A lone phenylalanine is the only aromatic residue at the site studied here on the delta subunit of Escherichia coli ATP synthase. It belongs to a largely helical surface on which aliphatic side chains mix with polar and acidic ones.

The target sequence was: MSEFITVARPYAKAAFDFAVEHQSVERWQDMLAFAAEVTKNEQMAELLSGALAPETLAESFIAVCGEQLDENGQNLIRVMAENGRLNALPDVLEQFIHLRAVSEATAEVDVISAAALSEQQLAKISAAMEKRLSRKVKLNCKIDKSVMAGVIIRAGDMVIDGSVRGRLERLADVLQS

The starting design, a minibinder of 66 residues, was: SESPSARRIRLRMMKNLRKLIKELKAKIKALKAAGAEREPKLRKELDAAEEILRMLQELYRQVAAA

A model of the two together, with the target as the first chain:
């Protein structure tokens, strides 16, 4: 296992979080892929191992990347050059792709309850939903006092209504049929 | 020897550098026409542009020599 993977994780996480917030995950992956390939060029690899000041190294790298880097990609290069980490760009790409894959496989699950749930209750809900959906879940907790007691769980079109309100409504429906 | 994929990347790097060098040469010409050699504020900008041009031209030669 390359020690560069550990160094790369903070950069990949920062880029991925920014990309998600700005709806630019595909663009960021393309930028990182090109930058990673540039680090493999023999002349650039010599430049990266040399004695250039970090600012000069960053601007040289940005110049060879051209319009393949937008301003945010250029800023990432500057930060990584300042810390002597440009050679970790291939690992940054790998970690970015991993974060993307995990995110796309993660289901968002709304948990609506009358009161805040304990960590133990949330862990049980998370485990049950992961088993039911066959993927990792992210719980979004919401307080709604009209639930009265229990919880409502919503994942996309699926709704599991374990609330007292919901049980009373279903009972009322049955009695009037 | 250079793989086809490595050659494609190198050629793209060269294209990017040629574009920047062309643009920077035009900027330097415009600064000189505006009197930058006589104006202290514009002279600083001209000097910076000429330094960057020298850097880009050296980088292009290194990348092209592969």
């Amino acid at each position: 296992m390359s020690e560069f993977i550990t160094v790369a994780r903070p950069y990949a996480k920062a880029a991925f979080d920014f990309a998600v917030e700005h709806q630019s995950v595909e663009r960021w992956q393309d930028m990182l892929a090109f930058a990673a390939e540039v680090t493999k060029n023999e002349q650039m690899a010599e430049l990266l191992s040399g004695a250039l000041a970090p600012e000069t190294l960053a601007e040289s790298f940005i110049a060879v990347c051209g319009e393949q880097l937008d301003e945010n990609g250029q800023n990432l290069i500057r930060v990584m050059a300042e810390n002597g980490r440009l050679n970790a760009l291939p690992d940054v790409l790998e970690q970015f792709i991993h974060l993307r894959a995990v995110s796309e496989a993660t289901a968002e699950v709304d948990v609506i309850s009358a009161a805040a749930l304990s960590e133990q209750q949330l862990a049980k809900i998370s485990a049950a939903m992961e088993k039911r959906l066959s993927r990792k879940v992210k719980l979004n907790c919401k307080i709604d006092k009209s639930v009265m007691a229990g919880v409502i769980i919503r994942a996309g079109d699926m709704v599991i209504d374990g609330s007292v309100r919901g049980r009373l409504e279903r009972l009322a429906d049955v009695l009037q049929s | 020897s250079e793989s086809p994929s490595a050659r494609r990347i190198r050629l793209r790097m060269m294209k990017n550098l040629r574009k920047l060098i062309k643009e920077l040469k035009a900027k330097i010409k415009a600064l000189k026409a505006a009197g930058a050699e006589r104006e202290p504020k514009l002279r600083k900008e001209l000097d910076a542009a000429e330094e960057i041009l020298r850097m880009l031209q050296e980088l292009y030669r290194q990348v092209a020599a592969a």

All structures and outcomes were computational predictions, with binding judged from computed interface scores rather than measured in experiments.

At the start, the binder's first helix made most of the interface. Its I9 and R12 lay against target F34, with I9 also reaching E37, while M13 sat among target V38, N41, M44 and V64. Binder N16 hydrogen-bonded to the target where a helix gives way to a loop, K19 formed a salt bridge with target E67, and L17 and L20 covered target A63. From the second helix, L59 met target S60 and V64. Each variant was made by mutating the current lead and was compared with it.

The first variant, I52L in the second helix, was inferior by the score. The isoleucine had made no lasting contact with the target, and with leucine the binder could not be placed reliably. The contacts therefore offered no explanation.

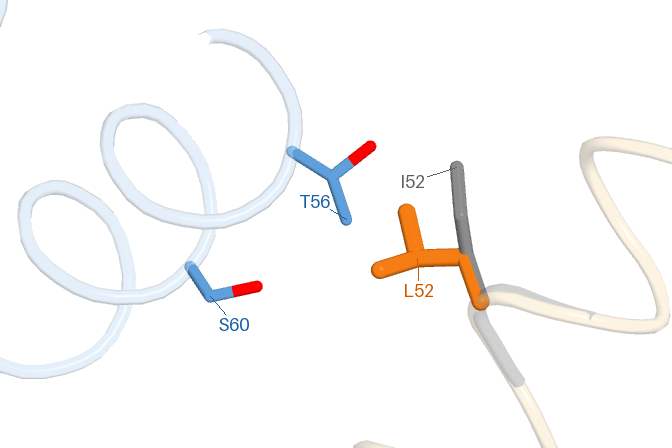
I52L near target T56 and S60, with the earlier binder overlaid on the new pose; in the close-ups, old side chains are gray, new ones orange and target residues blue. Only one of the repeated predictions is pictured each time, with dashes for its possible hydrogen bonds; the discussion ignores those that don't recur across predictions.

M13L, in the first helix, was predicted to weaken binding. Methionine had nestled among target V38, N41, M44 and V64, whereas the leucine variant had no dependable pose. A flexible, unbranched chain may fit this mostly hydrophobic patch better than a shorter, forked one.

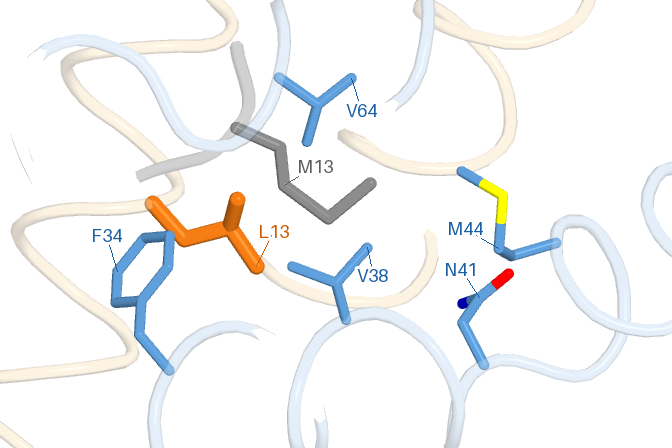
M13L with target F34, V38, N41, M44 and V64.

With N16D, predicted affinity fell sharply. The asparagine had hydrogen-bonded to the backbone of target V64 and C65 and to Q68, while resting against G66. Aspartate has nearly the same shape, but its side chain cannot donate hydrogen bonds to backbone carbonyls, and it brings a negative charge near target E67. Either difference could explain why the modelled complex became uncertain.

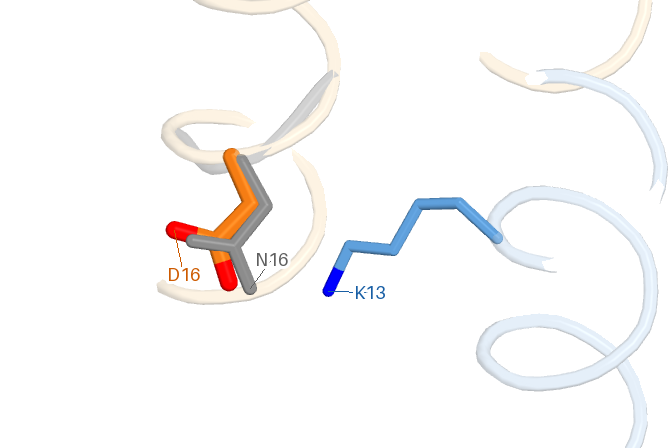
N16D with target K13, the earlier binder overlaid on the new pose.

Computed binding went down with L59W in the second helix. Leucine had touched target S60 and V64, and the tryptophan variant gave no trustworthy arrangement. The large, rigid indole may have been difficult to accommodate between the two proteins.

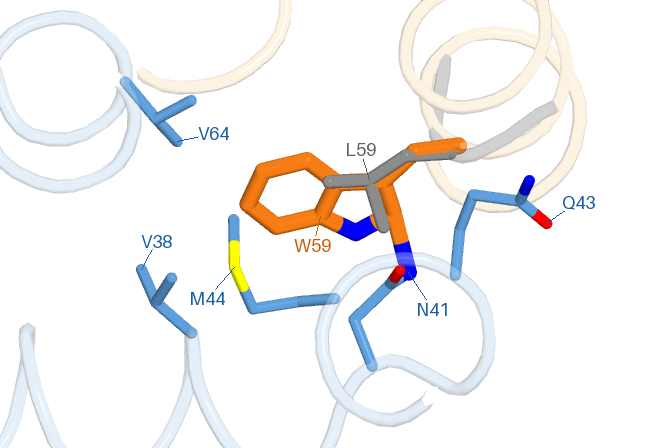
L59W with target V38, N41, Q43, M44 and V64, the earlier binder overlaid on the new pose.

R12I, in the first helix, was predicted to strengthen binding, and this variant became the current lead. Both side chains lay against target F34, so the partner was unchanged. Isoleucine probably gave the aromatic ring a better nonpolar surface, without the charge and flexibility of arginine.

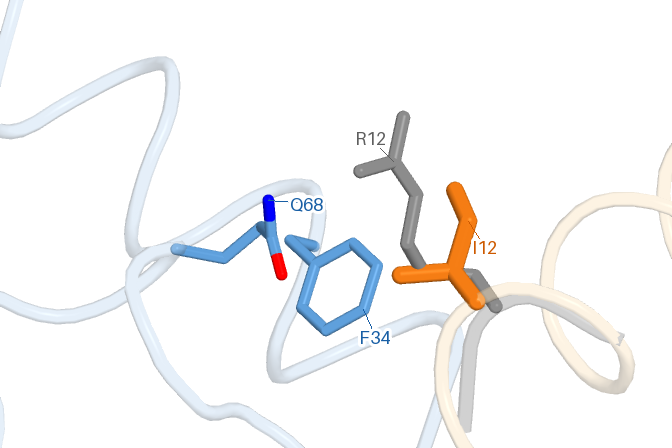
R12I with target F34 and Q68.

One helical turn away, I9V lowered predicted affinity. Valine, though smaller, still touched target F34 and E37, but contacts shifted elsewhere. Binder I52, M55 and L59 picked up target T56, L52 and Q43, respectively, while binder N16, L17 and L59 lost target G66, A63 and V64. The extra carbon of isoleucine may have helped to seat the binder as a whole.

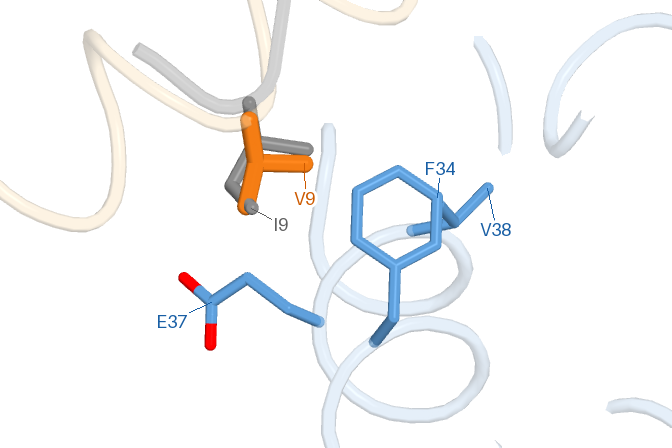
I9V with target F34, E37 and V38.

The variant combining M55V and V63L in the second helix was far superior by the score, and both mutations were carried forward. Methionine 55 had only grazed target T56 and S60, whereas valine settled against the hydrophobic target residues L47 and L52. At position 63, leucine turned a glancing contact with target Q43 into steady packing. Binder L56 also gained target S60 and A63, and L59 exchanged target V64 for Q43. Fuller engagement of the second helix was the likely benefit, although neither mutation was tested alone.

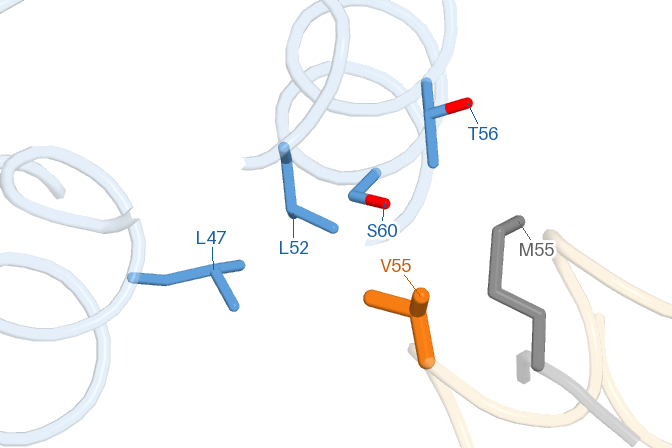
M55V with target L47, L52, T56 and S60.

I52A made computed binding go down. In the current lead, I52 had come to rest against target E59, and alanine kept no steady contact. Binder V55 lost target L47 and L52, and M13 lost target M44, although L59 gained target M44 and V64. A larger side chain at position 52 seemed to help hold the neighbouring valine on its hydrophobic patch.

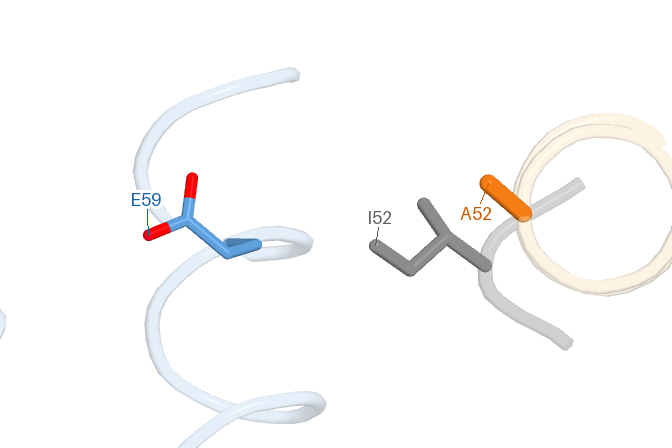
I52A with target E59.

When I52L was tried on this lead, predicted affinity rose, and the mutation was retained. Leucine kept the contact with target E59 and added S60, while binder M13 lost target M44. The same mutation had been unfavorable in the starting design, where position 52 had no steady partner. Its shape apparently became useful only once the intervening mutations had brought this part of the helix against the target.

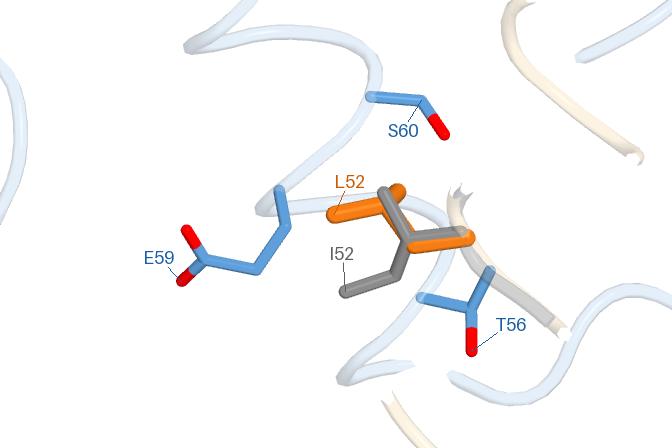
I52L with target T56, E59 and S60.

S5R and L17I, together in the first helix, left computed binding about the same and were not kept. Serine 5 had no regular partner, whereas arginine lay against target E37 and formed a salt bridge with it. At position 17, isoleucine retained target V64 but gave up A63. The effects may have cancelled, or both may have been small, as is common for salt bridges exposed to water.

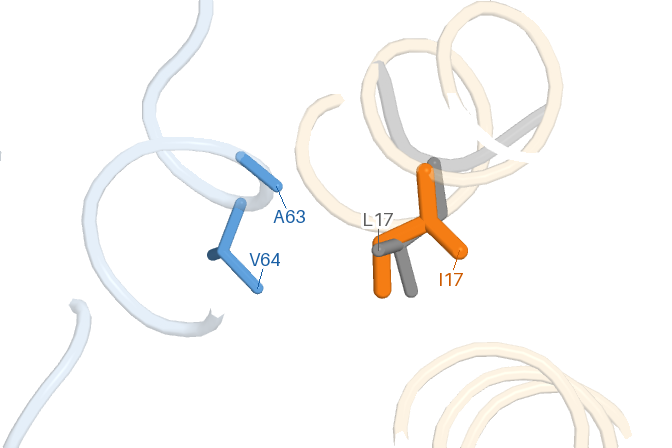
L17I with target A63 and V64.

L17V alone was comparable by the score, and the current lead stood. Like isoleucine, valine touched target V64 without reaching A63. This suggested that the contact between position 17 and A63 mattered little, perhaps because binder L20 and L56 also covered that alanine.

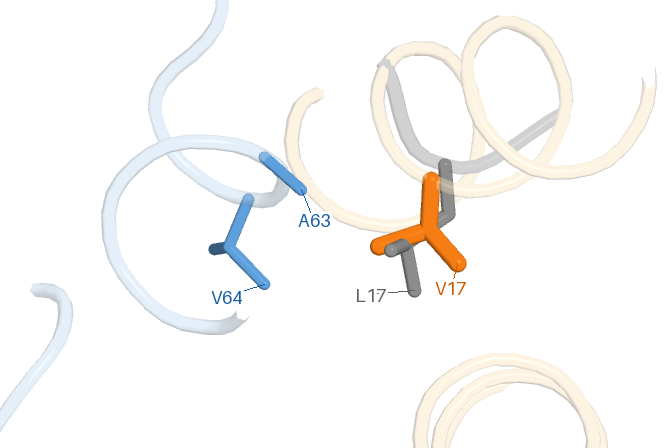
L17V with target A63 and V64.

N16Q was predicted to weaken binding. Glutamine still lay against target V64 and G66, and binder M13 regained target M44, but the hydrogen bonds to Q68 and to the backbone of V64 and C65 disappeared. An extra methylene presumably carried the amide out of register. Together with N16D, this implied that the site favored both the chemistry and the length of asparagine.

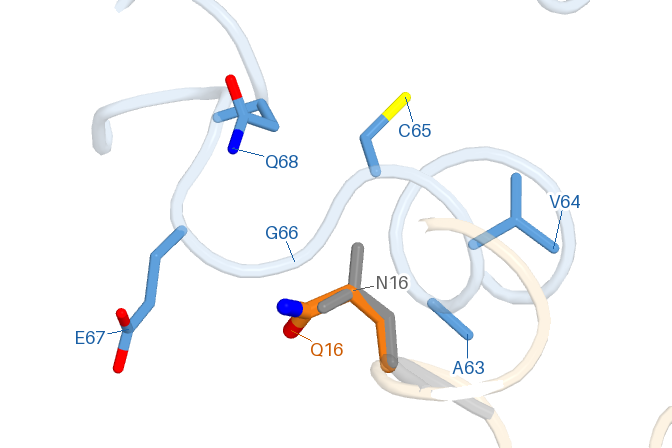
N16Q with target A63, V64, C65, G66, E67 and Q68.

Pairing M13W in the first helix with E51H in the second sent predicted affinity down steeply. Tryptophan kept methionine's contacts with target V38, N41 and V64 and spread onto F34 and E37, while binder I9 and I12 lost their hold there. Histidine stayed against target T56 but lacked the hydrogen bond that glutamate had made. New contacts from binder V55 to target T56 and from L59 to target M44 did not compensate. The indole may have crowded out the isoleucines, but its effect could not be separated from that of the histidine.

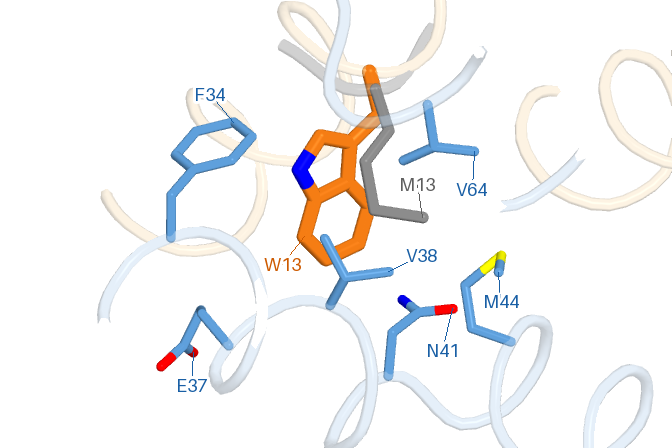
M13W with target F34, E37, V38, N41, M44 and V64.

The variant carrying I9L and L17Y was far inferior by the score. Binder I9 had lain on target F34 and E37, and L17 on target A63 and V64, but the mutated binder had no convincing placement. Tyrosine may have been too bulky where smaller aliphatic residues were tolerated, or leucine may have fitted poorly beside the phenylalanine.

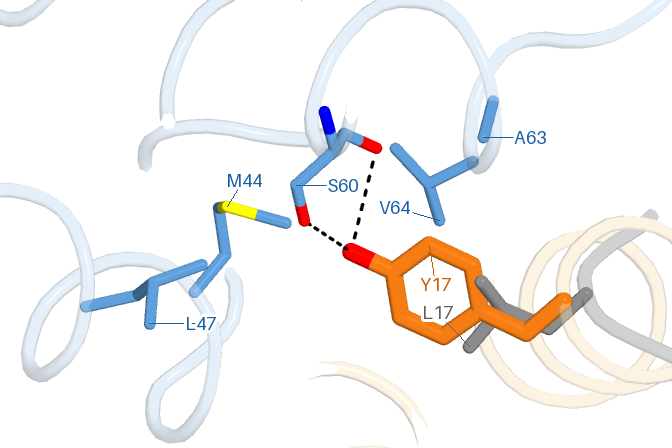
L17Y with target M44, L47, S60, A63 and V64.

With L17I and Q62K, predicted affinity was essentially unchanged, and neither mutation was adopted. Isoleucine again held target V64 and lost A63. In the second helix, lysine preserved glutamine's contact with target Q43 and added a salt bridge to E46, while binder M13 recovered target M44. As with S5R, an added charge pair brought no net gain alongside L17I.

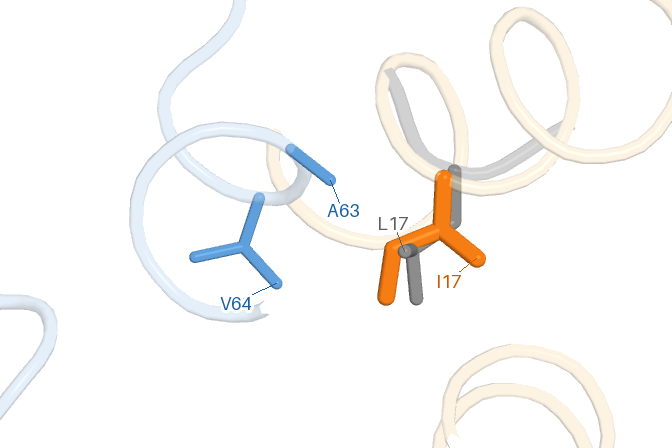
L17I beside target A63 and V64.

L59G was predicted to weaken binding greatly. Leucine had rested against target Q43, and glycine made no stable contact. Binder V55 also lost target L47, and L63 lost Q43. Removing the side chain probably loosened the packing on either side, and glycine's poor helix propensity may have added to the cost.

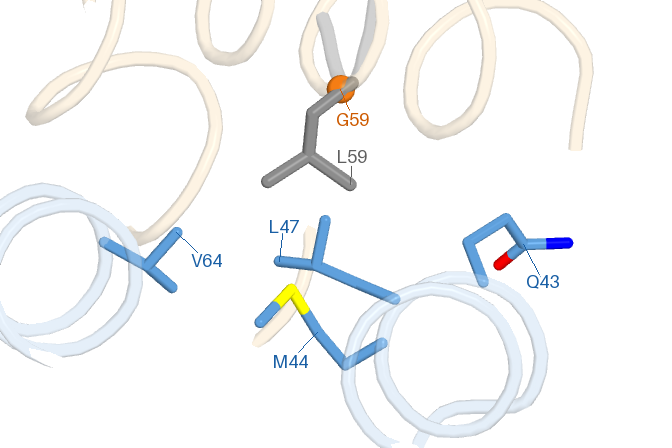
L59G with target Q43, M44, L47 and V64.

With L56V and L59M, computed binding went down markedly. Valine kept target S60 but, unlike leucine, did not reach A63, while methionine at position 59 left target Q43 for M44 and L47. Those new hydrophobic contacts were evidently not enough. Valine's shorter reach and lower helix propensity, the repositioned methionine, or both could have been responsible.

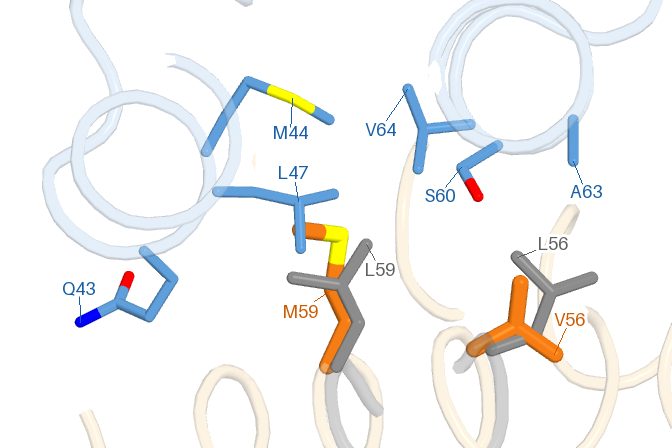
L56V and L59M with target Q43, M44, L47, S60, A63 and V64.

The best design of the series thus carried R12I, I52L, M55V and V63L. It was far superior to the start by the score, and its interface was predicted with confidence.

Its sequence was: SESPSARRIRLIMMKNLRKLIKELKAKIKALKAAGAEREPKLRKELDAAEELLRVLQELYRQLAAA

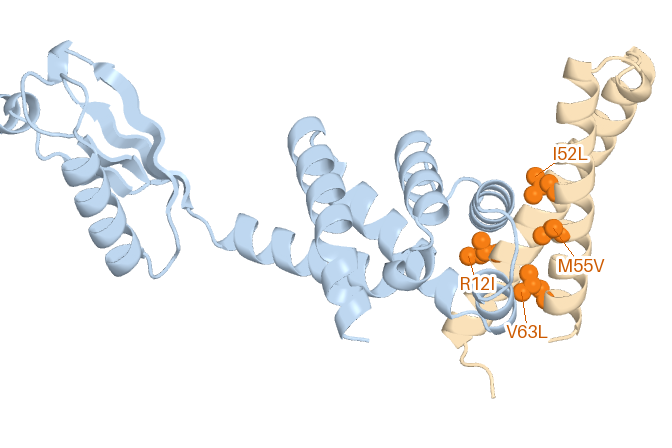
The final complex, with the target pale blue, the binder pale orange and the side chains that differ from the start as orange spheres.

Overall, the predictions favored a binder that laid aliphatic side chains from both helices against the target, beside a precisely placed polar anchor. That anchor was asparagine 16, hydrogen-bonded to target Q68 and the backbone of V64 and C65. The first helix also did best with isoleucines at positions 9 and 12 against target F34, and methionine at 13 among target V38, N41 and V64. Position 17 accepted leucine, isoleucine or valine against target V64.

On the second helix, the favored combination placed valine 55 against target L47 and L52, leucine 56 against S60 and A63, and leucines 59 and 63 against Q43. Leucine at binder position 52, beside target E59 and S60, helped only in the design where this helix was already engaged. The predictions argued against changing the length or charge of the anchor, trimming positions 9, 52 or 59, or introducing large aromatics at 59 and possibly at 13 and 17. Variants with extra salt bridges at the rim showed no computed advantage.